Client: The target is the ATPase component of an ABC-type metal ion transport system from Chamaesiphon.

Target sequence: MPDLSLNESPIKVLTSIDINIPQQLHQEPVLAKLIGNYHLVVNFQAAILDRKATGGGWFNLNLEGHPQNIETALTYLQELGVEVFDRGSVPLVFANID

Starting binder sequence: DLYELDDEEEYKQGLERVYIQIFPESDEEEFTIDFDHENNRVVIKSPNGKIIEFNYEIKKIGGKTYLYMLSEDGSNVIIIILD

Folding the sequences together gives this model.
């Protein structure tokens, strides 16, 4: 259970990542778990898939949430075998998010 | 160079992979995917009643054929490589 002392950082961030979900994870609902298990808002911008898309595909994602939750989520992805390219974070108030 | 959509089952498989990734699971029913070929639209309904509509077009770039799906508000794109 990755809920520790952070609870509620007063500053949420928007973190942009690119991920490749490899074919052996084709039955794993990776993005849905990011939302449900790590308390993130996940917005995908693009998905690029082979038409036989059995799990191999690229996703451009924006993750919104507290930094501790995002860090824990990125660790989960890496441990699962998902390639992750972190393109940086900004405070969510500057992203004009609601 | 409009591509025929007679391989809809393969398109639906690709879209299912995206939908498993972007929609919360519902215990009641699976999402549904409907193609409206007259208007080049795809309507996708999630199990919790959310409806997302895409305008689609077939693009040929560099000898490859792609199904481009752009959401109504232009904020999301799904690209399926057809060949």
């Amino acid at each position: 259970m990755p809920d520790l002392s952070l609870n509620e950082s007063p500053i949420k961030v928007l973190t942009s990542i690119d991920i490749n979900i490899p074919q052996q994870l084709h039955q794993e609902p990776v993005l849905a778990k990011l939302i449900g298990n790590y308390h993130l808002v996940v917005n995908f911008q693009a998905a690029i898939l082979d038409r036989k898309a059995t799990g191999g595909g690229w996703f451009n994602l924006n993750l919104e949430g507290h930094p501790q939750n995002i860090e824990t989520a990125l660790t989960y992805l890496q441990e699962l075998g998902v390639e992750v390219f972190d393109r940086g974070s900004v405070p969510l108030v500057f992203a004009n998010i609601d | 160079d409009l591509y025929e959509l007679d391989d809809e089952e393969e398109y639906k498989q690709g879209l299912e992979r995206v939908y498993i990734q972007i929609f919360p699971e519902s215990d009641e029913e699976e999402f549904t995917i409907d193609f409206d070929h007259e208007n080049n639209r795809v309507v996708i309904k999630s199990p919790n009643g959310k409806i997302i509509e895409f305008n689609y077009e077939i693009k040929k770039i560099g000898g490859k054929t792609y199904l481009y799906m752009l959401s109504e508000d232009g904020s999301n794109v799904i690209i399926i490589i057809l060949d």

Consultant: The structures and binding changes we discuss all come from computation, not measurement.

Client: The first trial makes the replacement N76M in the binder. What happens?

Consultant: Predicted binding is about the same. Asn76, in the binder's fifth strand, touches the target's Phe44 and hydrogen-bonds to its backbone. Methionine keeps only the touch, so that bond seems dispensable. The starting design remains the parent, on which further replacements are made.

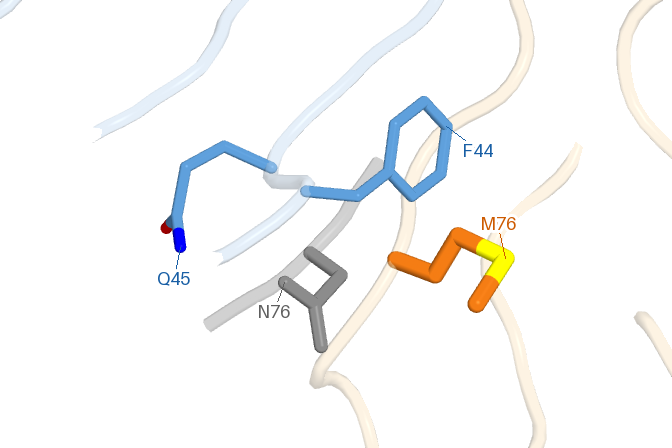
N76M beside the target's Phe44 and Gln45, with the old side chain gray, the new one orange and target residues blue. Throughout, dashed lines are the polar contacts of just the one model drawn; the text follows the consensus of the predictions, so the two can differ.

Client: What about E10I with I78M?

Consultant: The pair is predicted to weaken binding. In the parent, Glu10 in the first helix forms a salt bridge with the target's Arg51, and Ile78 in the fifth strand meets its Phe44. The variant cannot be placed reliably, so the cause is unclear.

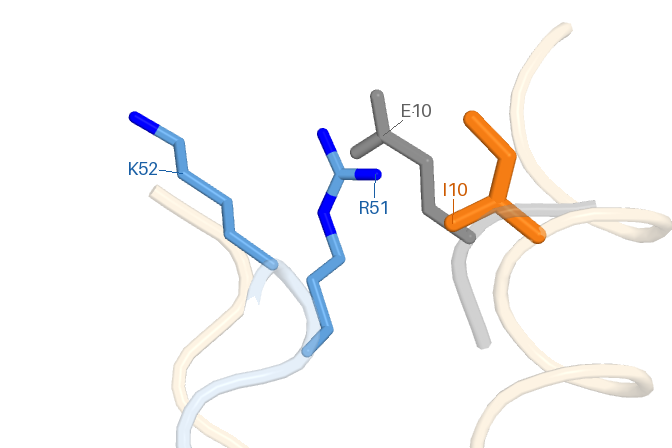
E10I with the target's Arg51 and Lys52.

Client: And R17I with I81V?

Consultant: Predicted binding hardly changes. Arg17, in the first helix, touches the target's Ala53, and isoleucine adds His26 and Leu49. Just beyond the fifth strand, Val81 keeps the backbone hydrogen bonds but trades the target's Ile48 for Asp50. Neither replacement is kept.

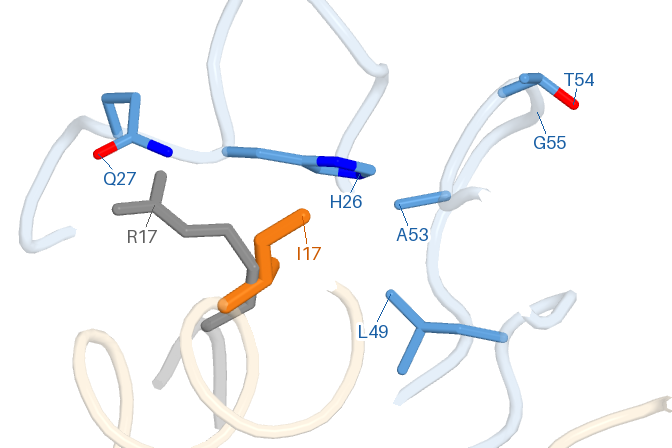
R17I among the target's His26, Leu49 and Ala53.

Client: How does E10Y fare?

Consultant: It leaves predicted binding level. Tyrosine gives up the salt bridge and lies against the target's Arg51 and Lys52. A ring can rest along such long side chains, which may compensate. The binder apparently needs no charge here.

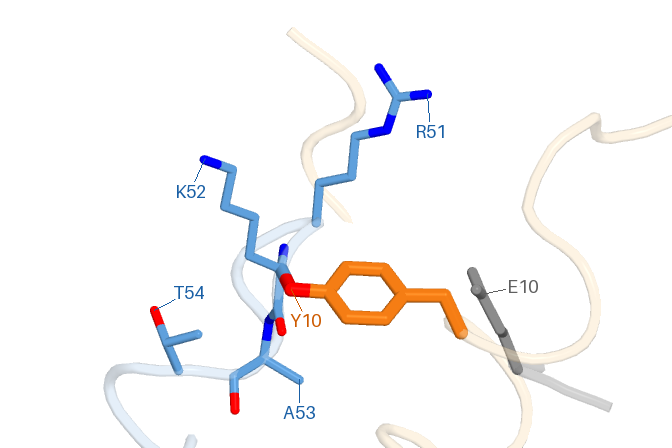
E10Y near the target's Arg51 and Lys52.

Client: What does V77I do?

Consultant: No real change in binding is predicted. The parent's Val77 hydrogen-bonds through its backbone to the target's Gln45 and Ala47, pairing strand with strand. Isoleucine also suits strands, but this complex is modelled too uncertainly to say whether the pairing survives.

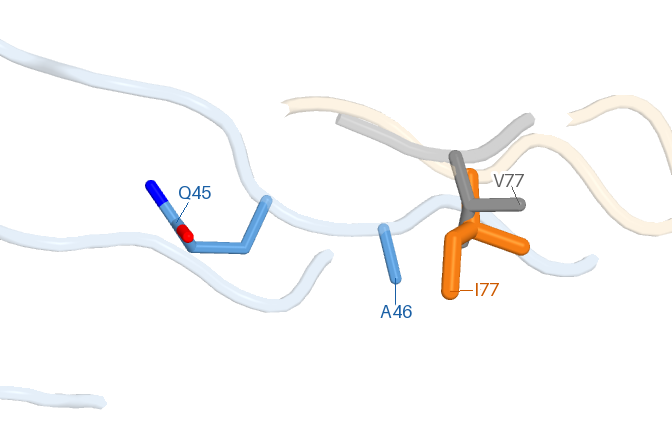
V77I beside the target's Gln45 and Ala46.

Client: And F23V?

Consultant: Predicted binding is weaker. Phe23, in the loop after the binder's first helix, has no consistent contact with the target, and the variant has no dependable placement. Contacts don't explain this, though the ring might support the binder's own fold.

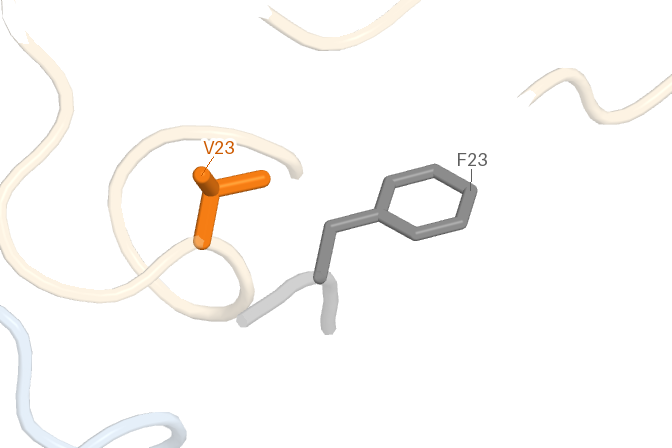
F23V, with no target residue close enough to be drawn.

Client: What comes of R17T?

Consultant: Predicted binding stays much as it was. Threonine exchanges the target's Ala53 for His26 and Leu49, while the binder's Gly14 gains a backbone hydrogen bond to Arg51. As with isoleucine, a compact side chain brings no clear benefit, and the parent stands.

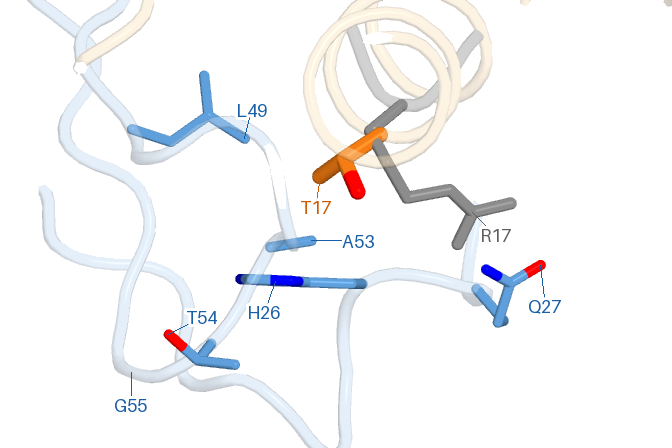
R17T among the target's His26, Leu49 and Ala53.

Client: And R17F?

Consultant: This replacement is predicted to strengthen binding greatly. Where arginine meets only Ala53, the ring also reaches the target's Ile21, Pro22, Gln23, His26, Leu49, Gly56, Gly57 and Phe59. The binder's neighboring Val18 now touches Phe59 too.

I infer that a broad, flat, nonpolar side chain fills a pocket that isoleucine and threonine only skim. Glycines lack side chains, which can let a ring settle close to the target's backbone. This design becomes the parent.

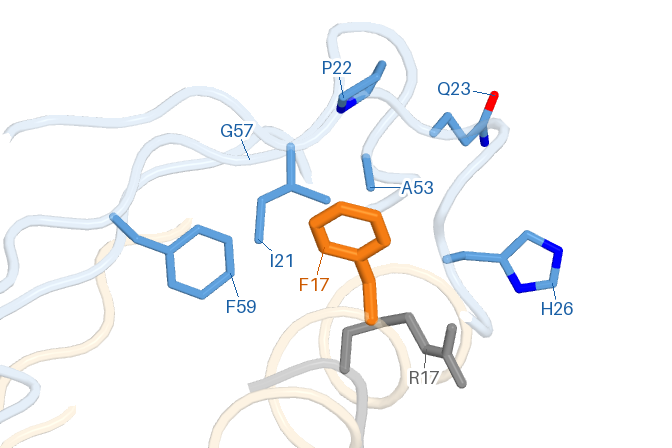
R17F surrounded by the target's Ile21, Pro22, His26, Gly57 and Phe59.

Client: What about E10D, Q21E and I78L together?

Consultant: They are predicted to weaken binding. Gln21, in the binder's first helix, hydrogen-bonds to the backbone of the target's Glu28, Val30 and Leu31. Glutamate loses the Glu28 bond, plausibly because it cannot donate hydrogen as an amide does.

The shorter Asp10 keeps the salt bridge to the target's Arg51 but loses this parent's bridge to Lys52, while Leu78 sits closer against Ala47. Their separate effects are unknown.

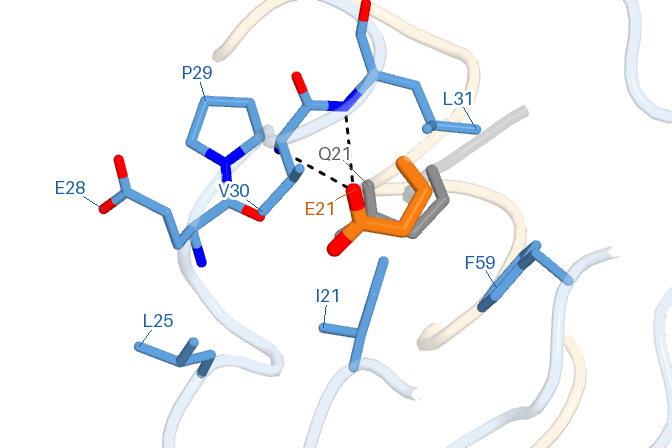
Q21E near the target's Glu28, Val30, Leu31 and Phe59.

Client: How about G14A with D27E?

Consultant: Predicted binding is essentially unchanged. In the first helix, Ala14 keeps glycine's backbone bond to the target's Arg51 and adds contact with Leu49 and Arg51, so a methyl group seems to fit. The binder's loop position 27 stays clear of the target. Neither replacement carries forward.

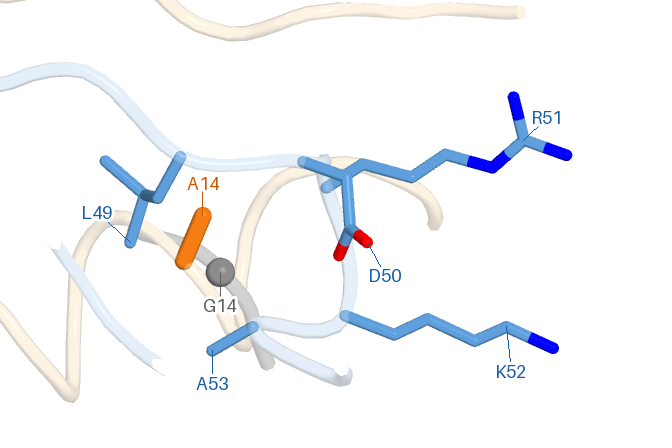
G14A beside the target's Leu49 and Arg51.

Client: And D27P with N76L?

Consultant: Predicted binding is stronger, making this the parent. Leu76 gives up asparagine's hydrogen bond but lies against the target's Phe44 and Gln45. The binder's Gln13 gains a bond to the backbone of Lys52, although Glu10 loses its salt bridge there.

Pro27 makes no lasting target contact but could stiffen its loop. Since methionine at 76 made no difference, nonpolar character alone is a doubtful explanation, and neither replacement can take sole credit.

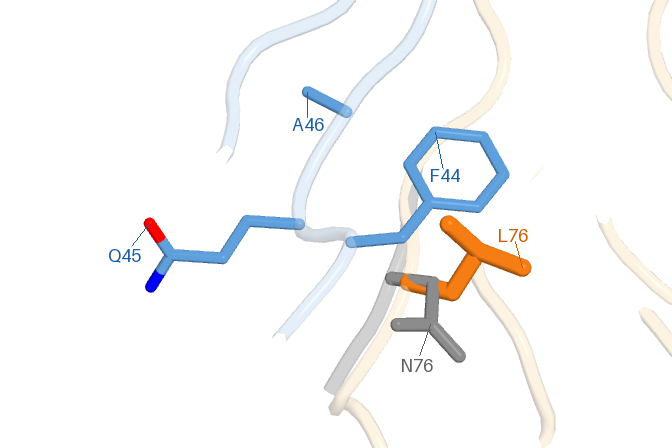
N76L beside the target's Phe44, Gln45 and Ala46.

Client: What happens with G14I, I79F and I81Q?

Consultant: Predicted binding is far weaker. In the parent, Gly14 bonds to the target's Arg51, while Ile79 and Ile81 pair with its strand and touch Ile48. No trustworthy complex emerges for the variant. Crowding at 14 or 79, or a polar group at 81, could each be responsible.

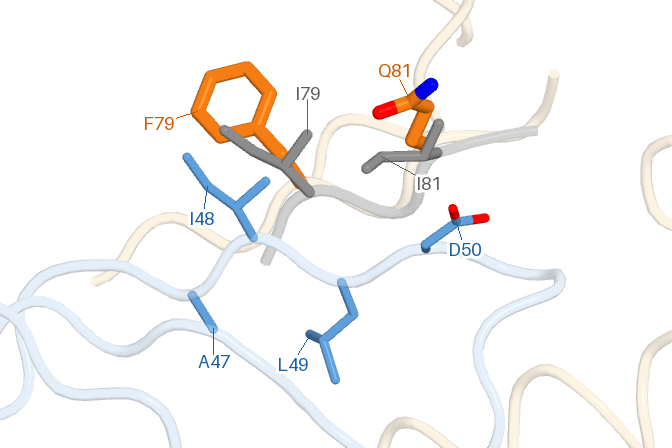
I81Q and I79F along the target's Ala47, Ile48, Leu49 and Asp50.

Client: And I78V, I79T and L82A?

Consultant: These are predicted to weaken binding. Val78, like isoleucine, only grazes the target. Thr79 preserves the strand pairing and the contact with the target's Ile48, while Ala82 touches Arg51 without leucine's backbone bond. Elsewhere, the binder's Val18 loses the target's Phe59. Smaller side chains may bury less nonpolar surface, but no single cause stands out.

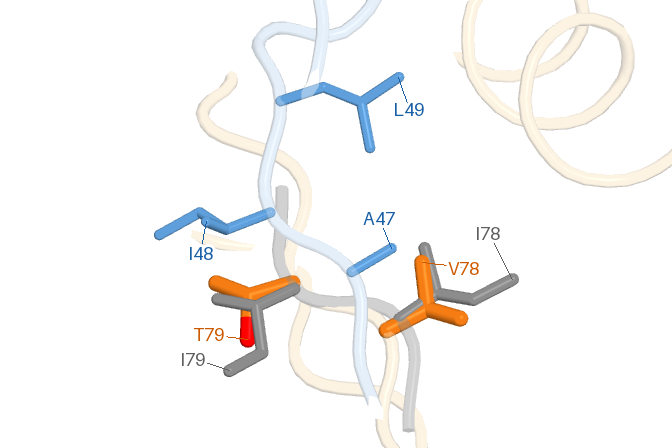
I79T and I78V beside the target's Ala47, Ile48 and Leu49.

Client: What does V77I do on this parent?

Consultant: Again, predicted binding barely moves. Isoleucine retains valine's backbone bonds to the target's Gln45 and Ala47. The pairing seems indifferent to the extra carbon, and valine stays.

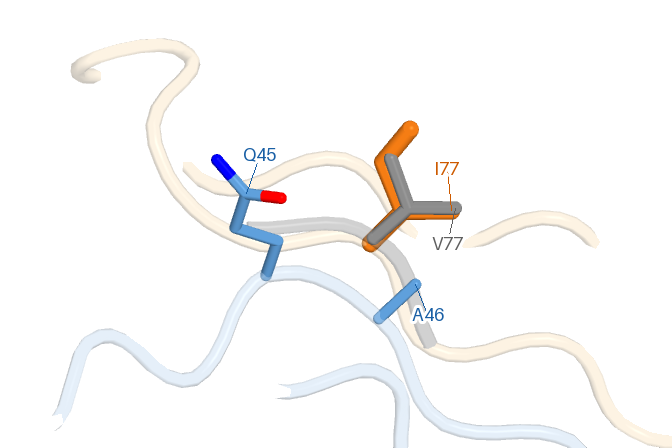
V77I next to the target's Gln45 and Ala46.

Client: How do D7E, F17Y and L76A fare?

Consultant: Weaker binding is predicted. Tyr17 hydrogen-bonds to the backbone of the target's Ile21 and Gly57 but loses Pro22 and Gln23. Ala76 keeps the target's Phe44 and loses Gln45, while loop position 7 remains unengaged. Burying a hydroxyl may cost more than its bonds repay, though the smaller residue at 76 could matter as much.

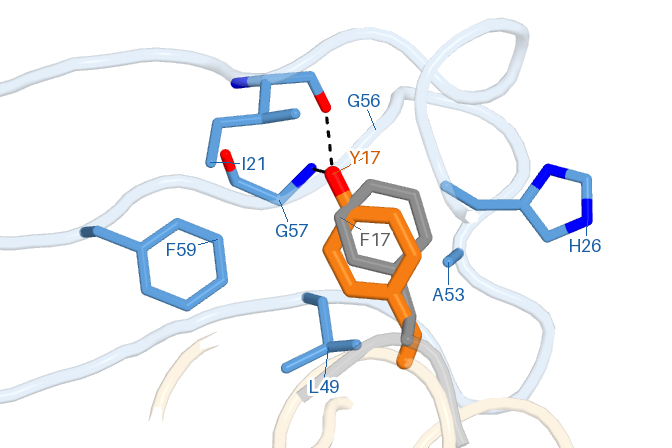
F17Y among the target's Ile21, His26, Gly57 and Phe59.

Client: What about Q13E, S75E and L82D?

Consultant: Together they are predicted to strengthen binding, and they carry forward. In the first helix, Glu13 loses glutamine's hydrogen bond but stays against the target's Lys52. Glu75 rests on the target's Phe44, which serine only brushes, and Asp82 lets go of Arg51.

The binder's strand also slides by one residue, so Leu76 takes over Val77's backbone bonds to the target's Gln45 and Ala47. That new alignment may help, as may negative charge near the target's Arg51 and Lys52, although the new residues form no salt bridge.

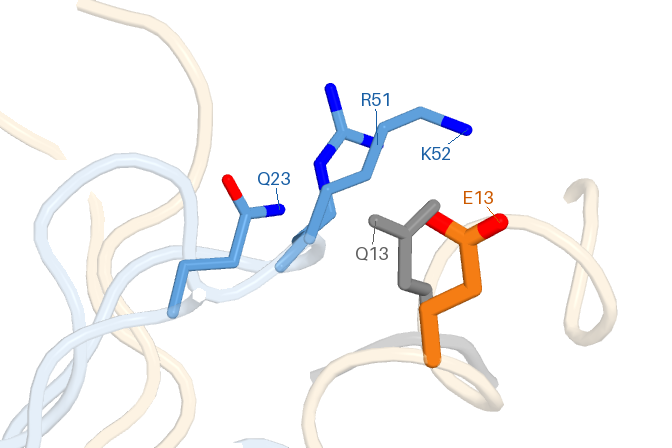
Q13E near the target's Gln23, Arg51 and Lys52.

Client: And E10Y with I22E?

Consultant: Predicted binding drops sharply, despite new bonds from Tyr10 to the backbone of the target's Asp50 and Arg51. In the first helix, Ile22 touches the target's Phe44, whereas Glu22 meets Leu31 instead. The binder's Tyr11 and Gly14 also lose their hold on Arg51.

E10Y was neutral on an earlier parent, so I suspect the charge at 22 in nonpolar surroundings, though that replacement is not isolated.

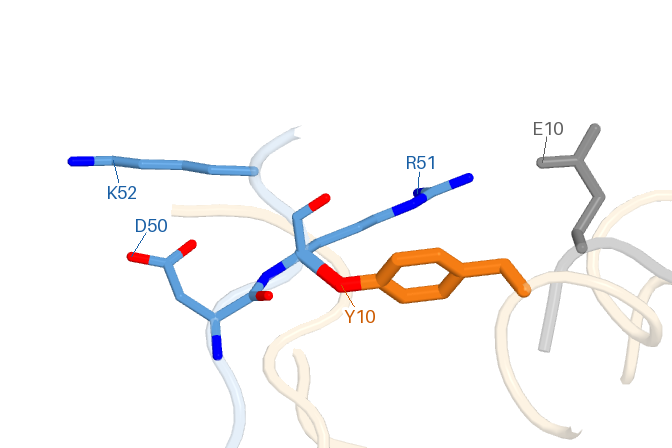
E10Y beside the target's Asp50, Arg51 and Lys52.

Client: What about E10S with Y11E?

Consultant: The pair is predicted to weaken binding substantially. Ser10 touches the target's Arg51 and Lys52, and Glu11 swaps tyrosine's contact with Arg51 for a salt bridge. Farther along the helix, Phe17 loses the target's Pro22, and Gln21 its bond to Leu31. The ring at 11 may seat the helix better than an exposed charge pair, but serine could contribute too.

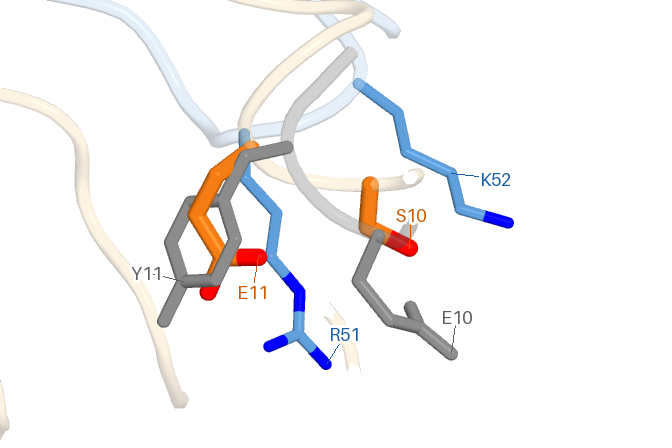
E10S and Y11E with the target's Arg51 and Lys52.

Client: Which design comes out best overall?

Consultant: The one carrying Q13E, R17F, D27P, S75E, N76L and L82D. Its predicted binding is far stronger than the starting design's, and its interface is modelled with confidence.

Final sequence: DLYELDDEEEYKEGLEFVYIQIFPESPEEEFTIDFDHENNRVVIKSPNGKIIEFNYEIKKIGGKTYLYMLSEDGELVIIIIDD

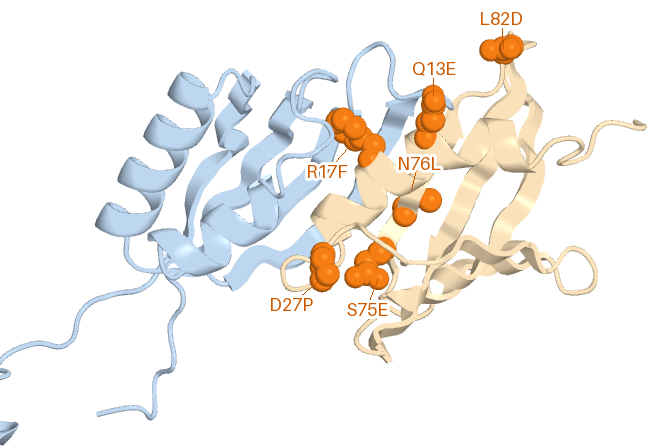
The final complex, with the target pale blue, the binder pale orange and side chains that differ from the start as orange spheres.

Client: So what does this target want from a binder?

Consultant: Most clearly, the predictions favor phenylalanine at binder position 17, filling the pocket around the target's Ile21, His26, Leu49 and Phe59. Along that helix, they favor an amide at 21 for the target's backbone around Val30, nonpolar residues at 18 and 22 against Leu49 and Phe44, glycine or alanine at 14, and tyrosine at 11 against Arg51.

They also favor a nonpolar strand at binder positions 76 to 80, with Leu76, Ile78 and Ile80 pairing along the target's Gln45 to Leu49. Acidic residues at 13, 75 and 82 are favored as a group.

The predictions argue against shrinking the binder's Phe23 to valine. More tentatively, since these come from combined replacements, avoid charge at 21 or 22, a hydroxyl on the ring at 17, bulk at 14, and trading Tyr11 for a salt bridge.